An isoleucine on one helix of the target offers its branched, nonpolar side chain to the binder, in a site built largely of such residues with polar and charged ones among them. The target is a glycosyl transferase family 3 N-terminal domain-containing protein from Paenibacillaceae, possibly a single domain of it, and the binder is a three-helix minibinder of 91 residues. All structures and outcomes here are computed, and none has been confirmed by experiment.

Target sequence: MAHSQSKTEIVATHLRTRFMEGKVEGHEIVVALISMVKAGKINLDEVAPILSTVFFEQPQGILLALEKASNLIDDELIDSILHEVNQKA

Starting design: SLKALIRNIIEAMVASLSTTKEQIKWVKGFMKRQKKAIKQKEEQLKKLKEGIKKGVNPGISEFLFIKVSFLHRAAKIALALAKEELAKLRA

A model of the two together, with the target as the first chain:
């Protein structure tokens, strides 16, 4: 039984539980962590320790999660941003 | 740390391969993928900085900037550590 947990440990334990239950995929965890960084709920330096906890059983899955998170429609969104920039010029 | 995490992963992947020839091949392929990712992320960051400076879609632009910056840093660390691993395998 945990006596006291930091915010980072609570987040990591929750995400590990959902990951192990099959309710969320590794790349979705990466995206969720980035969203939490943007919201100021965790620091960017906390992402790696959380990933280590979530992927404790299979750490090499982290590489796949990072790679797959990179392929989520980023180029289309970035190009959309540039299109709007050109319209404001 | 992100560096320690990536080092452990590279070492585990290399250890999973049975011959030095296979290990070298994997590391070279991994390095090639990281070099490609680095170039892609640098181009994406250039575009995102322009959008952020001009205030276009500030929520999504900031999210993507954080995500792409993190992935860029991870790829640069991964490339550097893979170069170290390749040197070890050739020694």
């Amino acid at each position: 039984m945990a006596h006291s947990q930091s915010k980072t440990e609570i987040v990591a334990t929750h995400l590990r539980t959902r990951f192990m239950e099959g309710k969320v995929e590794g790349h979705e965890i990466v995206v969720a962590l980035i969203s939490m960084v943007k919201a100021g709920k965790i620091n960017l330096d906390e992402v790696a320790p959380i990933l280590s906890t979530v992927f404790f059983e299979q750490p090499q899955g982290i590489l796949l999660a990072l790679e797959k998170a990179s392929n989520l429609i980023d180029d289309e969104l970035i190009d959309s941003i540039l299109h709007e920039v050109n319209q404001k010029a | 740390s992100l560096k320690a995490l990536i080092r452990n992963i590279i070492e585990a992947m290399v250890a999973s391969l049975s011959t030095t020839k296979e290990q070298i091949k994997w590391v070279k392929g991994f390095m090639k993928r990281q070099k490609k990712a680095i170039k892609q992320k640098e181009e994406q960051l250039k575009k995102l900085k322009e959008g952020i400076k001009k205030g276009v879609n500030p929520g999504i632009s900031e999210f993507l900037f954080i995500k792409v910056s993190f992935l860029h840093r991870a790829a640069k660390i991964a490339l550097a550590l893979a170069k170290e691993e390749l040197a070890k395998l050739r020694a």

Every mutation is in the binder, and each variant is made from and compared with the running best, initially the starting design.

The first variant changes leucine 2 to glutamine, at a position in helix 1 that rests on target Ala48. It is predicted to bind far worse, and no reliable pose emerges. A polar amide may suit this small nonpolar contact poorly.

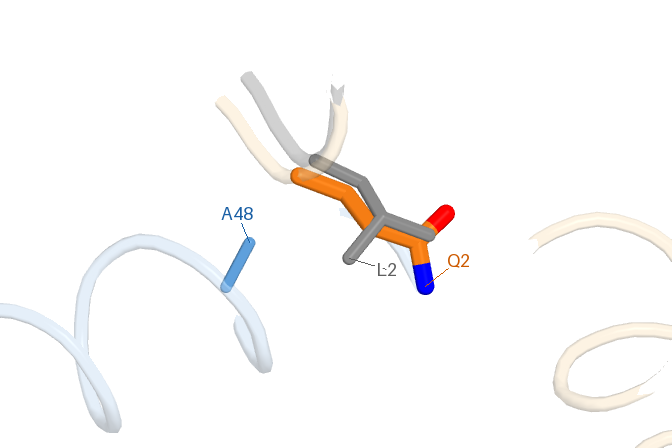
Leucine 2 (gray) to glutamine (orange) is laid onto the earlier pose beside target Ala48 (blue). These views use one predicted model apiece and draw its polar contacts as dashes; the text follows the consensus of the predictions, so the two can differ.

Serine 1 to isoleucine alters the first residue of the chain, which only grazes target Ala48. The variant comes out behind in the prediction. The isoleucine reaches target Pro49, and binder Gln34 gains a hydrogen bond to target Glu67, so the contacts do not explain the decline.

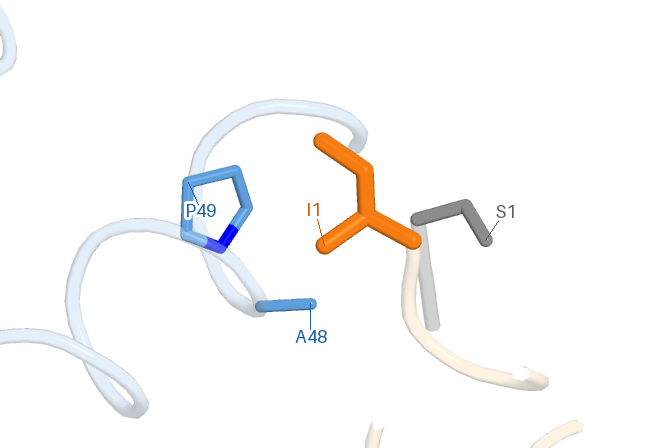
Serine 1 to isoleucine is shown with target Ala48 and Pro49.

Leucine 5 to tyrosine comes with phenylalanine 70 to leucine. The original leucine touches target Ala48 and Ile62, while the phenylalanine, in helix 3, sits against target Ile34, Leu44 and Val47. The pair is computed to be highly unfavorable, with no dependable placement of the binder. Crowding at position 5 or lost packing at position 70 could be responsible.

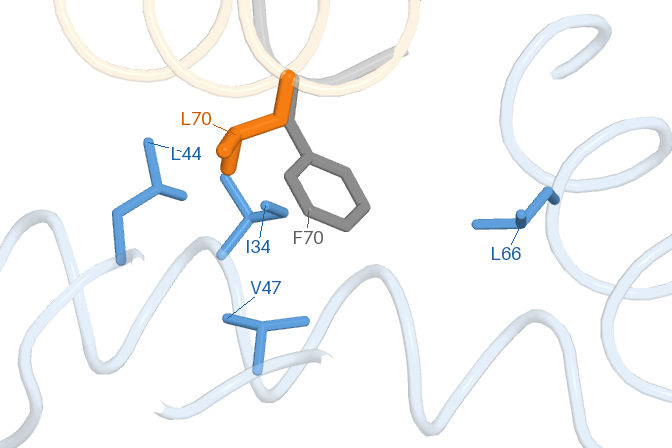
Phenylalanine 70 to leucine is laid onto the earlier pose among target Ile34, Leu44, Val47 and Leu66.

Phenylalanine 30 to histidine and phenylalanine 63 to asparagine replace a helix 2 ring on target Leu63 and a helix 3 ring on target Val31, Ile34, Ser35 and Lys38. Predicted binding is far worse, and the pose is uncertain. Both mutations make nonpolar contacts more polar, a plausible cost that cannot be assigned to either alone.

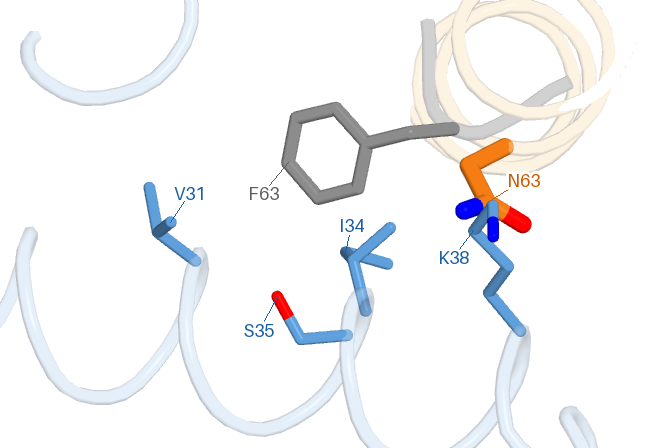
Phenylalanine 63 to asparagine is laid onto the earlier pose with target Val31, Ile34, Ser35 and Lys38.

Leucine 5 to glycine removes the side chain lying against target Ala48 and Ile62. This is predicted to be strongly deleterious, and the binder finds no convincing pose. Glycine probably leaves a gap, and its flexibility may also loosen helix 1.

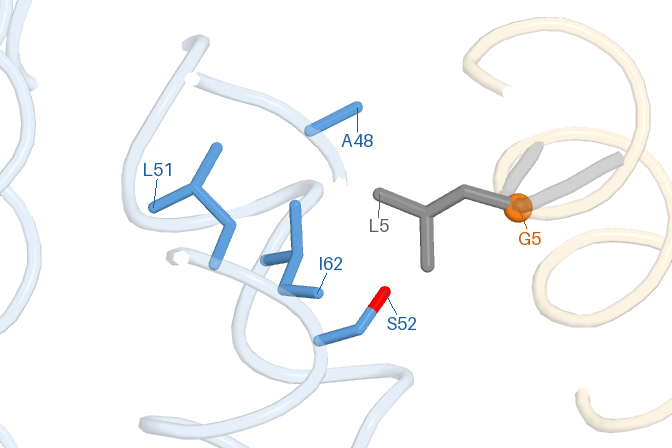
Leucine 5 to glycine is laid onto the earlier pose near target Ala48, Leu51, Ser52 and Ile62.

Next come lysine 47 to isoleucine and leucine 64 to tryptophan. The lysine, in helix 2, lies along target Ile78 and Leu82 and forms a salt bridge with target Asp79; the leucine, in helix 3, meets target Leu77. The variant comes out far behind in the prediction. The isoleucine adds target Ile81 but loses the salt bridge, while the tryptophan spreads onto target Ile73 and Asp74. The missing charge pair or the bulky ring may outweigh the added packing.

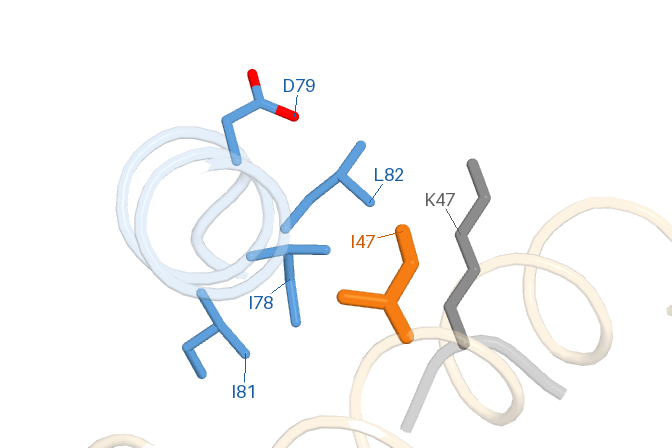
Lysine 47 to isoleucine is shown with target Ile78, Asp79, Ile81 and Leu82.

Arginine 33 to lysine, at a helix 2 position skimming target Glu67, accompanies phenylalanine 70 to methionine, over target Ile34, Leu44 and Val47. The result is computed to be very unfavorable and yields no trustworthy pose. Flexible methionine may fill this patch less well than a rigid ring, though the lysine could also contribute.

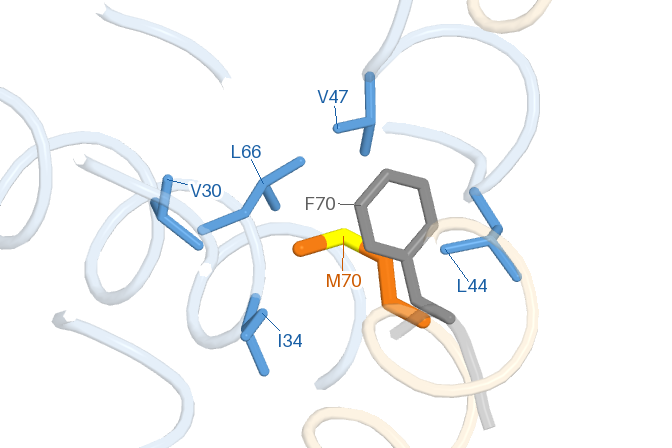
Phenylalanine 70 to methionine is shown among target Val30, Ile34, Leu44, Val47 and Leu66.

Isoleucine 66 to leucine reshapes a helix 3 side chain touching target Ile34, Val37 and Lys38. The variant is predicted to bind better and becomes the running best. The leucine keeps target Ile34 and Lys38, while binder Ile6 gains target Leu63 and binder Gln34 hydrogen-bonds to target Glu67, although some other helix 2 contacts lapse. Leucine branches farther from the backbone and generally suits helices better, which may help the binder settle.

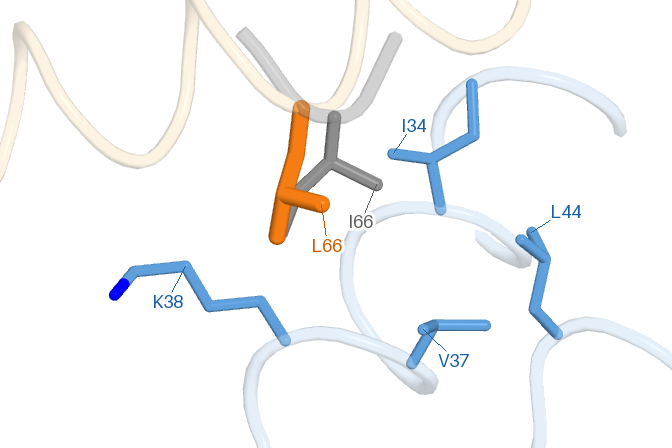
Isoleucine 66 to leucine is shown with target Ile34, Val37, Lys38 and Leu44.

Isoleucine 10 to phenylalanine is paired with asparagine 57 to tyrosine. The isoleucine, in helix 1, only brushes target Leu63, and the asparagine, in the loop before helix 3, lightly meets target Ile81 and Val85. The pair is predicted to be beneficial, and both are carried forward. The phenylalanine remains peripheral, whereas the tyrosine lies against target Ile81 and Glu84; binder Leu2 loses target Ala48. Better loop packing is a plausible reason, but neither mutation is tested alone.

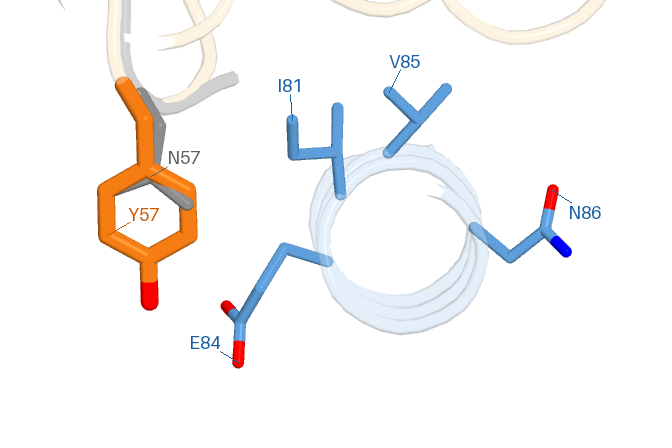
Asparagine 57 to tyrosine is shown with target Ile81, Glu84, Val85 and Asn86.

Phenylalanine 63 to tryptophan enlarges the ring now resting on target Ile34, Ser35 and Lys38. It is predicted to bind much worse. The tryptophan hydrogen-bonds to target Ser35 but leaves the other two residues, suggesting that it is too large to sit in the same place.

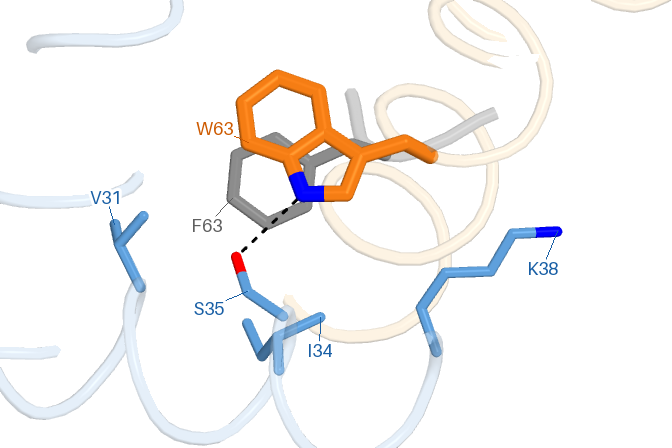
Phenylalanine 63 to tryptophan is shown with target Val31, Ile34, Ser35 and Lys38.

Isoleucine 9 to alanine trims a helix 1 residue touching target Pro59, Gln60, Ile62 and Leu63, while phenylalanine 30 to leucine trims another neighbor of target Leu63. This variant comes out ahead in the prediction and becomes the running best. The alanine retains only target Leu63, and the leucine just reaches target Glu67. Binder Leu5, Ile6 and Trp26 gain target Ser52, Leu66 and Leu63, respectively, so the smaller side chains may together let their neighbors approach.

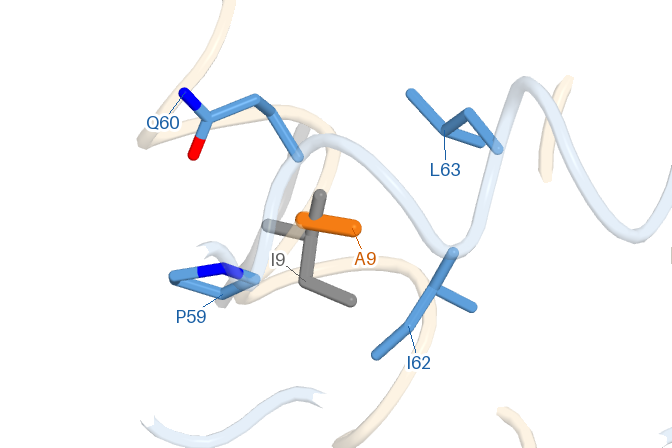
Isoleucine 9 to alanine is shown with target Pro59, Gln60, Ile62 and Leu63.

Valine 56 to aspartate changes a loop residue on target Ile81, Glu84 and Val85, and serine 61 to proline changes a helix 3 residue grazing target Ile81. Together they are computed to be unfavorable. The aspartate makes no lasting contact, and although the proline meets target Val85, binder Glu50 and Lys54 lose it. Repulsion from target Glu84 or a proline-induced backbone shift could be the cause.

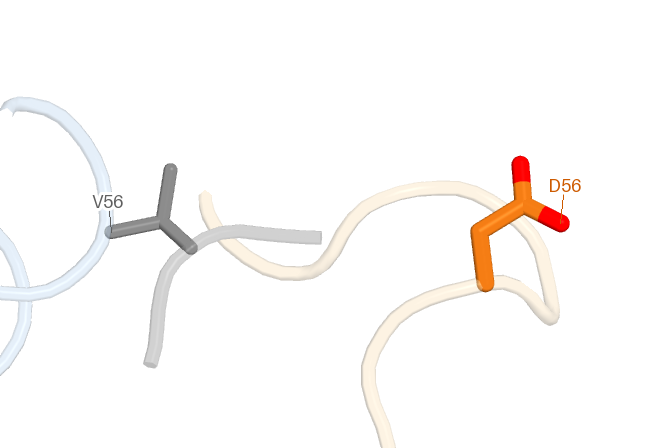
Valine 56 to aspartate is shown with the old binder laid onto the new pose and no target residue near enough to draw.

Lysine 41 to tyrosine replaces a helix 2 residue that hydrogen-bonds to the side chain and backbone of target Ser70. With it comes serine 61 to tyrosine, near target Ile81. The variant is predicted to bind worse. Binder Tyr41 still touches target Ser70 but without the hydrogen bonds, and binder Tyr61 covers target Ile81 and Leu82 as binder Val56 loses target Ile81 and Glu84. Lost polar contacts or a displaced loop may account for this.

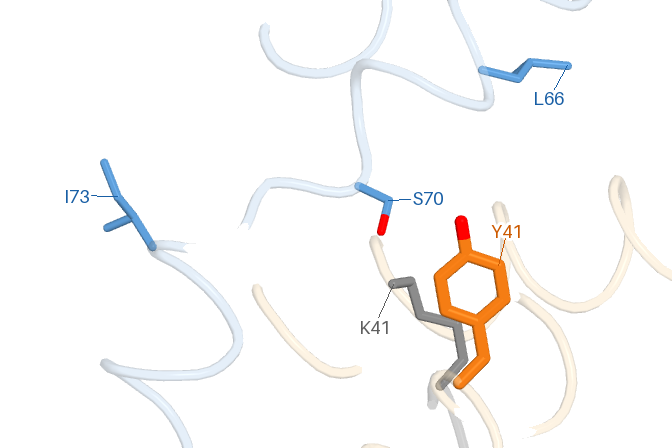
Lysine 41 to tyrosine is shown with target Leu66, Ser70 and Ile73.

Valine 56 to phenylalanine, over target Ile81, Glu84 and Val85, is combined with phenylalanine 70 to arginine, over target Ile34, Leu44 and Val47. The combination is predicted to be severely deleterious, leaving the pose unresolved. Placing a charge in a nonpolar patch is a likely cost, although the larger loop residue may also matter.

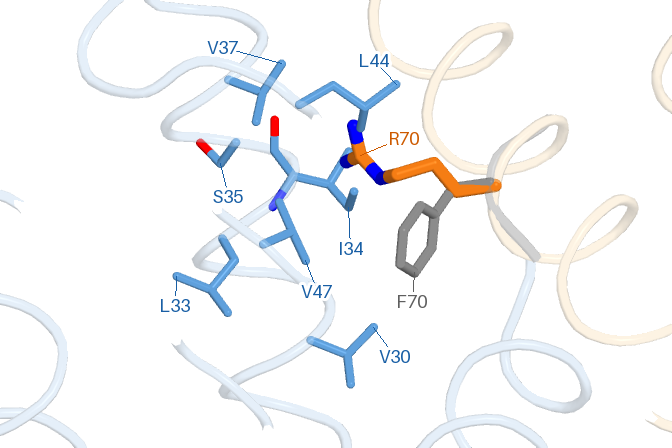
Phenylalanine 70 to arginine is laid onto the earlier pose among target residues including Ile34, Val37, Leu44 and Val47.

Phenylalanine 63 to tyrosine adds a hydroxyl to the ring on target Ile34, Ser35 and Lys38. It is predicted to be neutral and is not kept. The tyrosine preserves those contacts and hydrogen-bonds to target Ser35, a gain that may merely replace bonds to water.

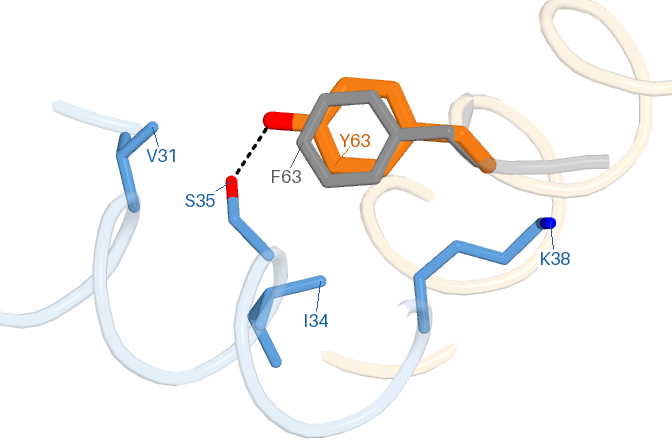
Phenylalanine 63 to tyrosine is shown with target Val31, Ile34, Ser35 and Lys38.

Lysine 67 to methionine and leucine 71 to valine both lie in helix 3, where the lysine touches target Ile73 and the leucine touches target Leu66, Ala69, Ser70 and Ile73. The variant comes out about level in the prediction, so the running best stands. The methionine adds target Val31, Ile34 and Ala69, while the valine keeps only target Ser70. The gain and loss may cancel.

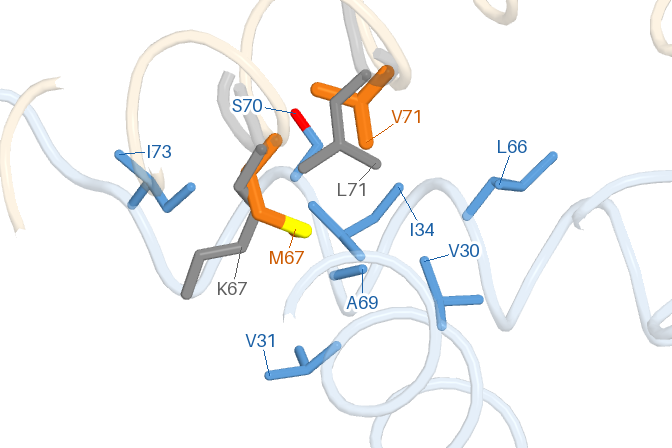
Lysine 67 to methionine and leucine 71 to valine are shown with target residues including Val31, Ile34, Ala69, Ser70 and Ile73.

Valine 56 to isoleucine, on target Ile81, Glu84 and Val85, accompanies phenylalanine 63 to glutamate, on target Ile34, Ser35 and Lys38. Predicted binding is essentially unchanged, and neither is retained. The isoleucine touches only target Val85, while the glutamate hydrogen-bonds to target Ser35 and lies along target Lys38. These polar neighbors may explain why an aromatic ring appears dispensable here.

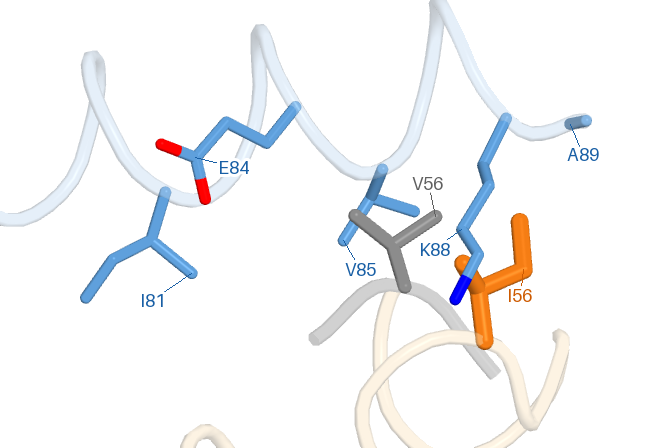
Valine 56 to isoleucine is shown with target Ile81, Glu84, Val85, Lys88 and Ala89.

The best design overall carries isoleucine 9 to alanine, isoleucine 10 to phenylalanine, phenylalanine 30 to leucine, asparagine 57 to tyrosine and isoleucine 66 to leucine. It is predicted to bind far better than the start, with a confidently modelled interface.

Final design: SLKALIRNAFEAMVASLSTTKEQIKWVKGLMKRQKKAIKQKEEQLKKLKEGIKKGVYPGISEFLFLKVSFLHRAAKIALALAKEELAKLRA

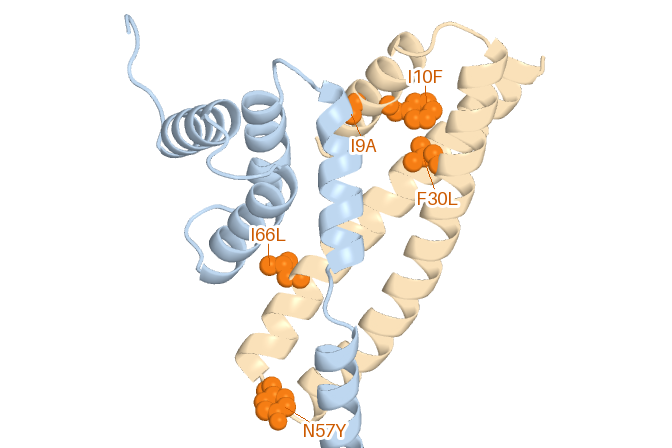
The final complex shows the target in pale blue and the binder in pale orange, with side chains that differ from the start as orange spheres.

Against this target, the predictions favor well-fitted nonpolar packing across all three binder helices. In helix 1, they favor leucine at position 5 against target Ala48 and Ile62, leucine over glutamine at position 2, and a small residue at position 9 when paired with leucine at position 30 in helix 2. In helix 3, they favor leucine at position 66 and phenylalanine at position 70 around target Ile34, although the evidence for the latter comes entirely from paired mutations. Binder position 63 accepts phenylalanine, tyrosine or, in one pairing, glutamate.

Paired mutations also suggest keeping binder Lys41 for its hydrogen bonds to target Ser70, binder Lys47 for its salt bridge with target Asp79, and a branched nonpolar residue and a tyrosine at loop positions 56 and 57 over target Ile81, Glu84 and Val85. The predictions disfavor glycine at binder position 5 and tryptophan at position 63 and, less certainly, charged residues at positions 56 and 70 and proline or tyrosine at position 61.